Nanobody design against a HicB-like antitoxin

The target was the HicB-like antitoxin of toxin-antitoxin system domain-containing protein from the Parcubacteria group, possibly a single domain of it.

Target sequence: MHKNVNFSLPVMITKQNKRFVAYTPALDIATSGKTEKEVKKRFSEIVKLFLEEIIEAGTVSDVLTELGWKKEKESWTPPRVVSSLALSLQVRAFA

Starting nanobody, numbered sequentially along the chain: QVQLQESGGGLVQAGGSLRLSCAASGSIISDLYVDWDRQAPGKQRELVATISRSGRTKYADSVKGRFTISRDNAKNTVYLQMNSLKPEDTAVYYCNAKSFSRGEMGEDYWGQGTQVTVSS

Modelled complex:
Amino acid sequence: MHKNVNFSLPVMITKQNKRFVAYTPALDIATSGKTEKEVKKRFSEIVKLFLEEIIEAGTVSDVLTELGWKKEKESWTPPRVVSSLALSLQVRAFA
Amino acid sequence: QVQLQESGGGLVQAGGSLRLSCAASGSIISDLYVDWDRQAPGKQRELVATISRSGRTKYADSVKGRFTISRDNAKNTVYLQMNSLKPEDTAVYYCNAKSFSRGEMGEDYWGQGTQVTVSS
């Protein structure tokens, strides 16, 4: 018997050349699309498929715990994005 | 690169059977989530059958009991066995495969389609 579970995931969308890439650190999965609308749709589809597969395999607890999720009573909470930074770095190149 | 090649379509009388094949190259078929979709003239594309990477199958209500999706890992091929065909099954049938492994870019692949025509 399936339960409907509502939650939200942190998703980062970047543009690479002429494609958009969506990624979530909560599951470590990504996909791409030609438009932002397309990549959001594709990303929702593969997240749903990924979660359905671990439910069917009975590996939800192992997989989500490894990914840093916390189980609270009857639900799972994804890792929380606390901040997002643009880190400035200088890397020395050797010639 | 992953390529999908459909085959097995054709003209068949109502009540007949056909087996569609979706042969994959460039990837191992059991690493992919594979659908058969179909699109009839003037209608939207609809999901027909799905086989997950673990081998679990799902079917649209309109084909349950008549169609069977299966996978042969040795031939790197997914099949759609279509029995008790009806004129309403007339459509172009497409193989779609998805990858969504952790740490890799998820991809979506489509075959070119194969025509199934069921005469009354």

Nothing was measured in a lab, and every structure and outcome here is a computed prediction.

Candidate 1. S52D+R53Q changed two neighbouring residues in the binder's CDR2. S52 had only grazed the target's E53, while R53 formed a salt bridge with that glutamate. The variant was expected to fall short of the starting design in binding the target. It had no reliable pose from which to read new contacts. The pair removed a positive charge and added a negative one beside the target's acidic E53 and E56, a likely mismatch, although the cost could not be assigned to either change alone.

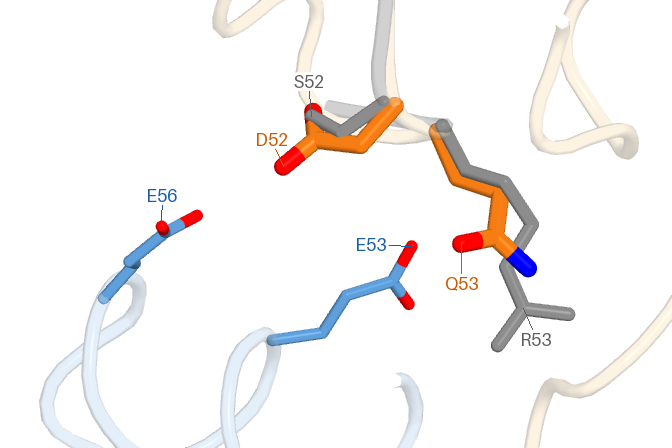
S52D+R53Q laid onto the starting design's pose near target E53 and E56, with old side chains in gray, new ones in orange and target residues in blue. The close-ups each come from a single predicted structure, whose polar contacts are dashed; a bond that most other predictions lack is treated as absent in the text.

Candidate 2. G103M put a long side chain on a CDR3 glycine whose backbone was hydrogen bonded to the backbone of target D28, in a strand. The prediction was reduced binding, and the starting design remained the current lead. The variant could not be placed on the target with confidence. Glycine fits tight spaces and allows backbone angles that other residues resist, so methionine may have crowded the strand or bent the loop away from it.

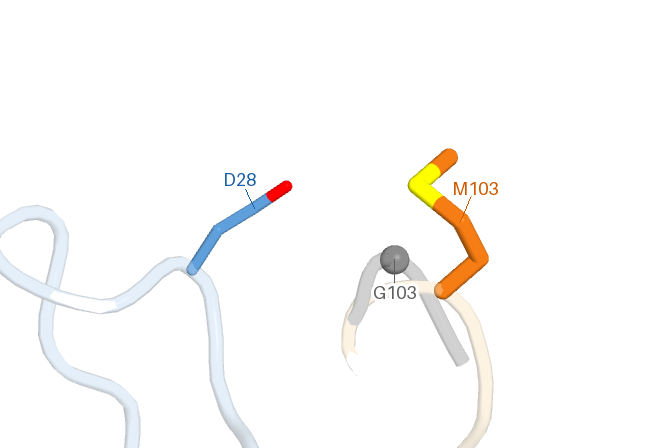
G103M beside target D28.

Candidate 3. S52K replaced the CDR2 serine that lay at the edge of contact with target E53. This variant was predicted to be a stronger binder and became the current lead. K52 rested against target E56 and formed a salt bridge with it, while the binder's K58 lost its bridges to target E52 and E56. Lysine has the reach and charge that serine lacks, and the helix here is rich in glutamates. The gain despite the K58 losses suggested that position 52 was a better place from which to meet them.

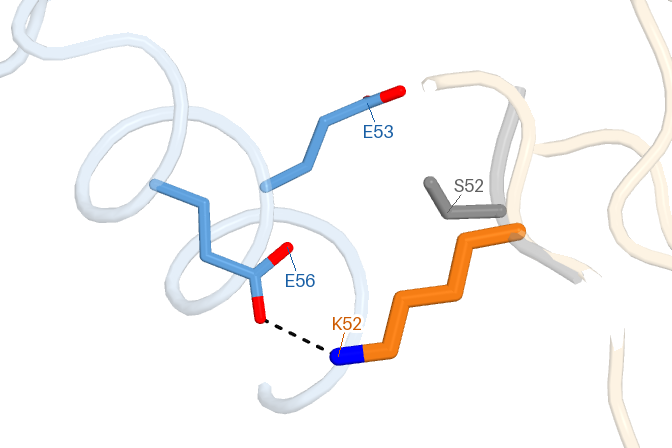
S52K with target E53 and E56.

Candidate 4. F100V shortened a CDR3 residue that had packed against I46, L49, F50 and E53 on the target's helix. As modelled, the variant engaged the target less strongly than the current lead did and was dropped. Its position on the target was uncertain. Valine is hydrophobic but small and branched close to the backbone, so it probably could not span the largely nonpolar patch that the phenyl ring had covered.

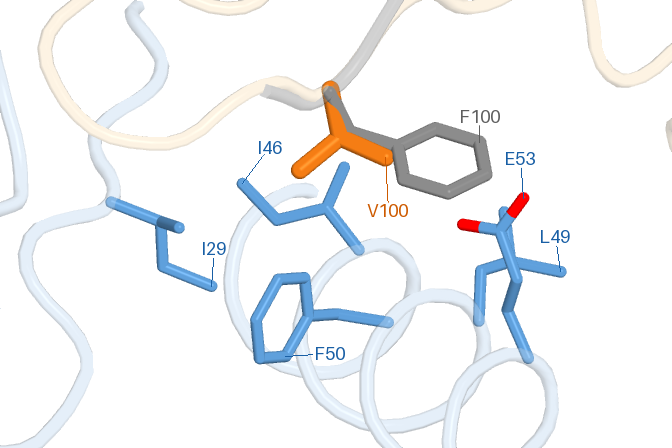
F100V among target I29, I46, L49, F50 and E53.

Candidate 5. F100M exchanged the same ring, with its contacts to target I46, L49, F50 and E53, for a flexible nonpolar chain. The change appeared to leave predicted affinity lower, and F100 stayed. No dependable pose emerged. Methionine is much closer to phenylalanine in size than valine is, so the two results together suggested that being hydrophobic was not enough. The patch seemed to favor a broad, rigid aromatic face.

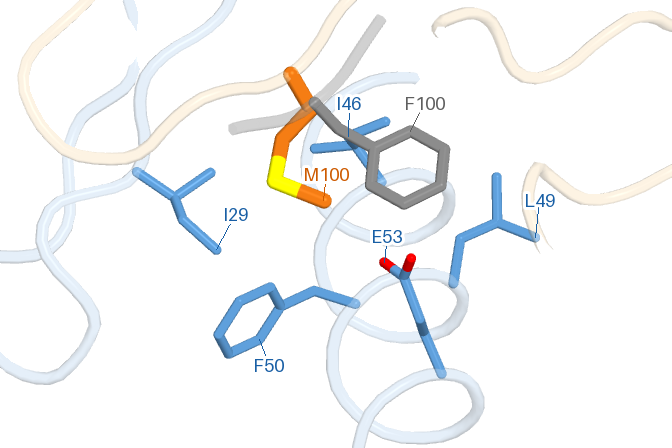
F100M among target I29, I46, L49, F50 and E53.

Candidate 6. R53S replaced the CDR2 arginine that formed the salt bridge with target E53. In silico, affinity declined sharply relative to the current lead, and the change was discarded. The variant had no convincing placement on the target. Serine is neutral and far too short to stand in for arginine, so loss of the charge pair was the likely cause. With nothing else altered, this candidate showed that R53 mattered in its own right.

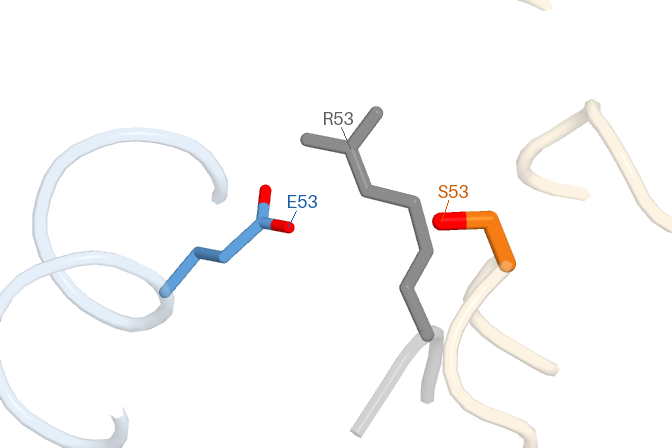
R53S opposite target E53.

Candidate 7. R53N+G103H altered both CDR2 and CDR3. In the current lead, R53 paired with target E53, and the backbone of G103 made hydrogen bonds to target D28, including one to its backbone. The variant was expected to fall far short of the current lead in binding and was not kept. Its contacts could not be read reliably. Asparagine lacks arginine's charge and reach, and histidine brings a ring where there had been no side chain. Each position had already proved sensitive alone, so either change or both could have been responsible.

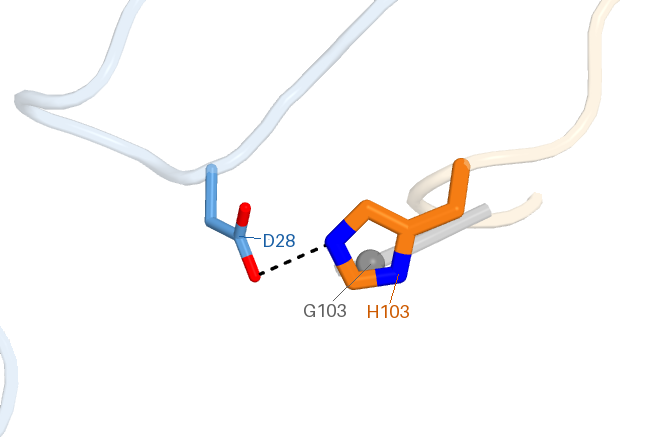
G103H, one of the two changes, beside target D28.

Candidate 8. K52S+M105I restored the original serine in CDR2 and placed a branched side chain in CDR3. K52 had packed and paired with target E56, and M105 had lain against the target's strand residues V21, A30 and T31. The predicted call was weaker binding, so the current lead stood. The model settled on no trustworthy pose. Undoing S52K probably accounted for some of the loss. However, the starting design had found a pose with S52, which hinted that isoleucine also fitted the strand surface less well than the longer, more pliable methionine.

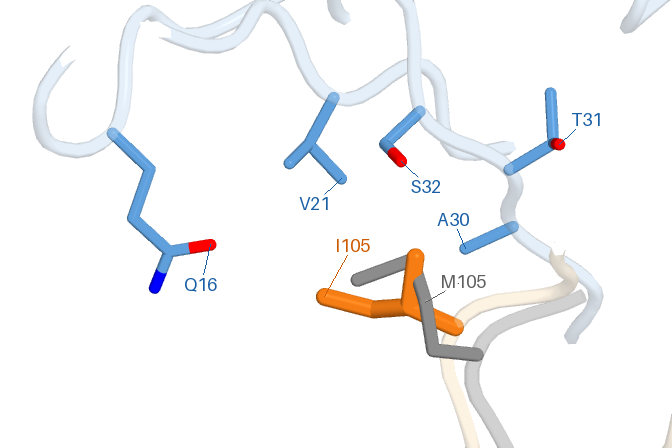
M105I, one of the two changes, near target Q16, V21, A30, T31 and S32.

Candidate 9. Y33W enlarged the CDR1 aromatic residue that packed against target L49. In predicted binding, the variant was essentially no different from the current lead, and Y33 was retained. W33 kept the contact with L49 and also reached target E53. The site evidently had room for a larger ring, but the added contact brought no clear benefit, perhaps because tyrosine already covered the useful nonpolar surface.

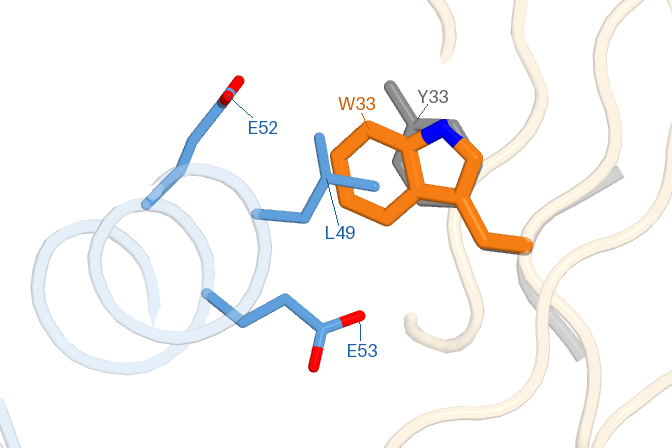
Y33W with target L49, E52 and E53.

Candidate 10. G106A+D108Y changed two CDR3 residues. The backbone of G106 had been hydrogen bonded to the backbone of target A30 and to T31, and D108 had formed a salt bridge with target R42. In the model, this variant engaged the target more strongly than the current lead did, and both changes were carried forward. A106 preserved the hydrogen bonds and added packing against target T31 and I46. Y108 gave up the salt bridge but lay against target R42 and I46, with hydrogen bonds to the R42 backbone and to E45. The binder's K98 also came to rest on target I46 and L49. Fuller burial of the surface around I46 plausibly outweighed the lost charge pair, though neither change was tested separately.

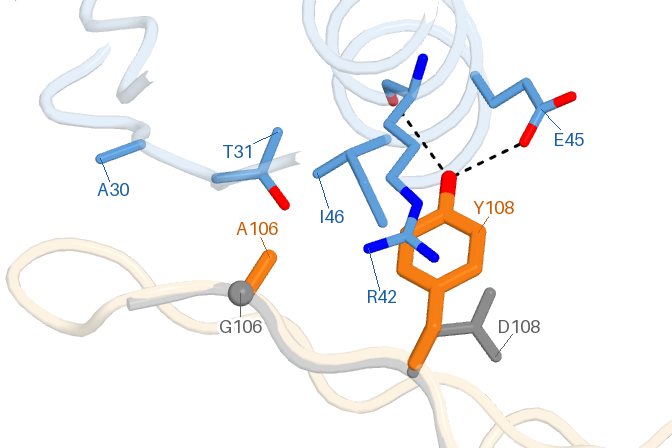
G106A+D108Y with target A30, T31, R42, E45 and I46.

Candidate 11. R56K swapped one positive residue for another in CDR2, where R56 had both packed against target E56 and formed a salt bridge with it. The swap seemed to leave predicted affinity about where it was, and it was not adopted. K56 made only marginal contact with E56. The arginine's bridge therefore looked dispensable, possibly because the binder's K52 was available to pair with the same glutamate.

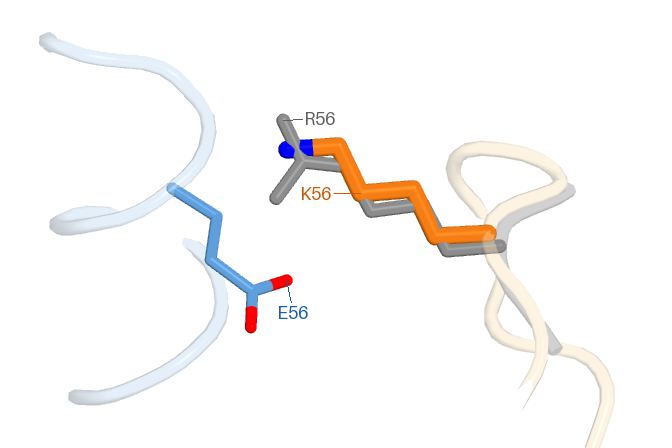
R56K opposite target E56.

Candidate 12. R53I+Y108L put aliphatic side chains at two binder positions. R53 had supplied the salt bridge to target E53, and Y108 had packed on target R42 and I46 while hydrogen bonding to E45 and the R42 backbone. Computed affinity fell far below that of the current lead, which stayed in place. No pose could be assigned with confidence. Isoleucine cannot pair with a glutamate, and leucine has neither tyrosine's ring nor its hydroxyl. Since replacing R53 alone had already caused a large drop, this result said little about leucine at 108.

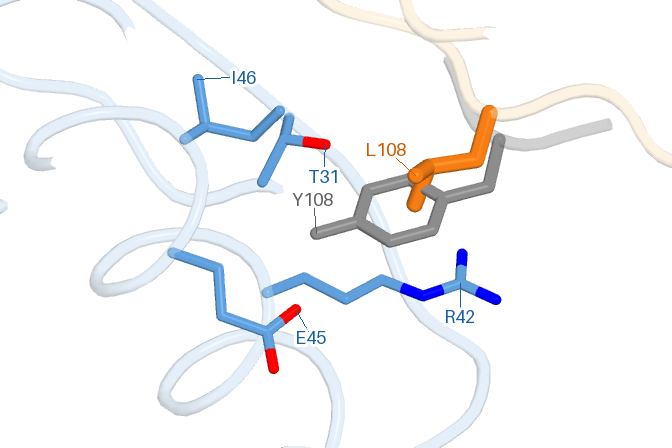
Y108L, one of the two changes, near target T31, R42, E45 and I46.

Candidate 13. S54A+R102T involved a CDR2 serine that just brushed target E56 and a CDR3 arginine that packed on target F50 and L67 and formed a salt bridge with E66. The variant was expected to roughly equal the current lead in binding, and neither change was kept. A54 had no consistent contact with the target. T102 still lay against F50 and L67, but the bridge to E66 was gone. Unless the two changes offset each other, that bridge contributed little, and threonine's small nonpolar surface may have been enough at this site.

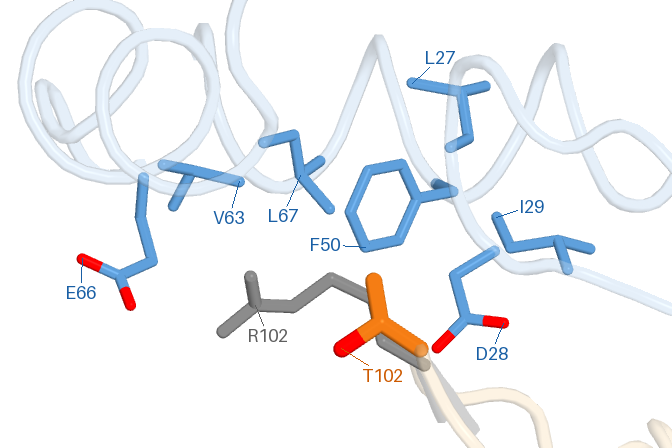
R102T, one of the two changes, near target L27, D28, I29, F50, V63, E66 and L67.

Candidate 14. Y33F+R53G removed the hydroxyl from the CDR1 tyrosine that rested on target L49, along with the whole CDR2 side chain that paired with target E53. The prediction was greatly reduced binding, and the pair was rejected. The variant lacked a well-defined pose. Phenylalanine keeps a ring that could pack on leucine, whereas glycine offers the glutamate no partner and may loosen the loop. Given the earlier results at 53, R53G was the likelier cause, but the effect of Y33F remained unknown.

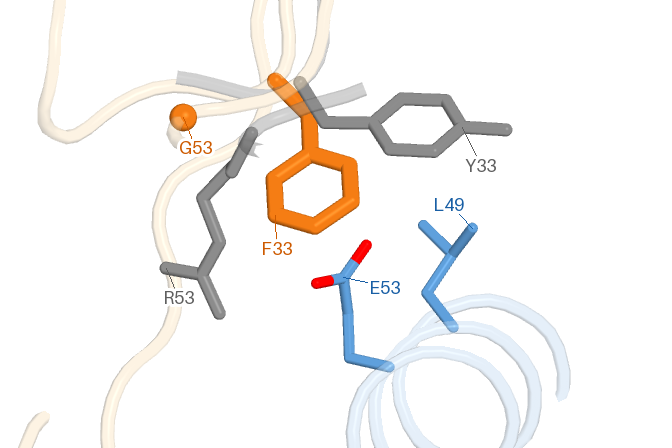
Y33F+R53G with target L49 and E53.

Candidate 15. G103V introduced a branched side chain at the CDR3 glycine whose backbone was hydrogen bonded to target D28. The variant was predicted to be a much weaker binder than the current lead, so G103 stayed. V103 had no lasting contact with the target, and the neighbouring binder residue R102 lost its packing against target L67. The disturbance thus spread beyond the changed position. Together with the methionine and histidine variants, this suggested that the loop needed glycine's small size or backbone freedom to lie against the target's strand.

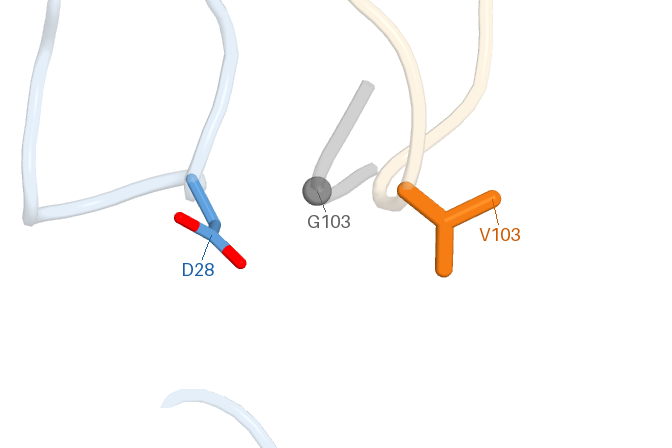
G103V beside target D28.

Candidate 16. S101G removed the side chain of a CDR3 serine, between F100 and R102, that made no steady contact with the target. As modelled, the variant engaged the target more strongly than the current lead did and replaced it. G101 came only into fleeting contact with target D28 and I29, too little to explain the gain. One possibility was that the extra backbone freedom helped the loop seat its neighbouring residues.

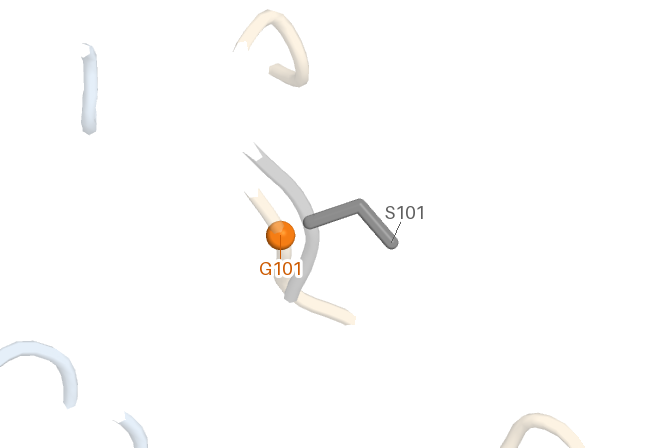
S101G, with no target residue close enough to be drawn.

The best design overall was candidate 16, which carried S52K+S101G+G106A+D108Y. It was predicted to bind far better than the starting nanobody, with moderate confidence in the modelled interface.

Final sequence: QVQLQESGGGLVQAGGSLRLSCAASGSIISDLYVDWDRQAPGKQRELVATIKRSGRTKYADSVKGRFTISRDNAKNTVYLQMNSLKPEDTAVYYCNAKSFGRGEMAEYYWGQGTQVTVSS

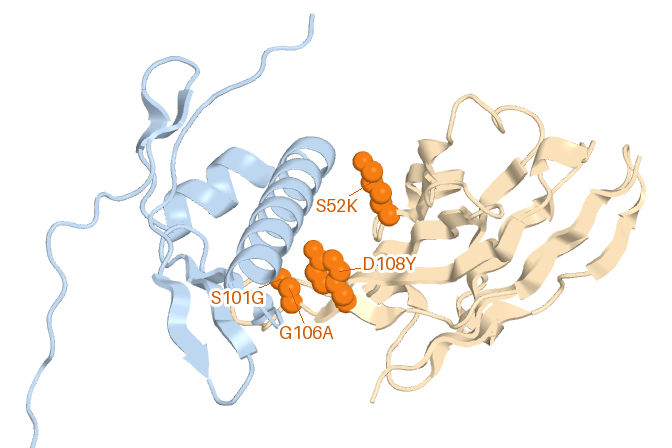
The whole final complex, with the target in pale blue, the binder in pale orange and the side chains that differ from the start as orange spheres.

For this target, the predictions favored positive charge in CDR2 facing the acidic helix. Arginine at binder position 53, paired with target E53, appeared essential, and lysine at 52 was preferred to serine as a partner for target E56. The salt bridges from binder R56 and R102 seemed to matter much less.

On the helix's nonpolar surface, the predictions favored phenylalanine at binder position 100, against target I46, L49 and F50, while either tyrosine or tryptophan served at 33, against L49. Alanine at 106 and tyrosine at 108 were favored as a pair, adding cover over target I46 alongside the binder's K98. Along the target's strands, the favored CDR3 had glycine at 101 and 103, backbone hydrogen bonds from 103 and 106 to target D28, A30 and T31, and, less certainly, methionine at 105. The changes to avoid were neutral replacements for R53, aliphatic replacements for F100 and added bulk at G103.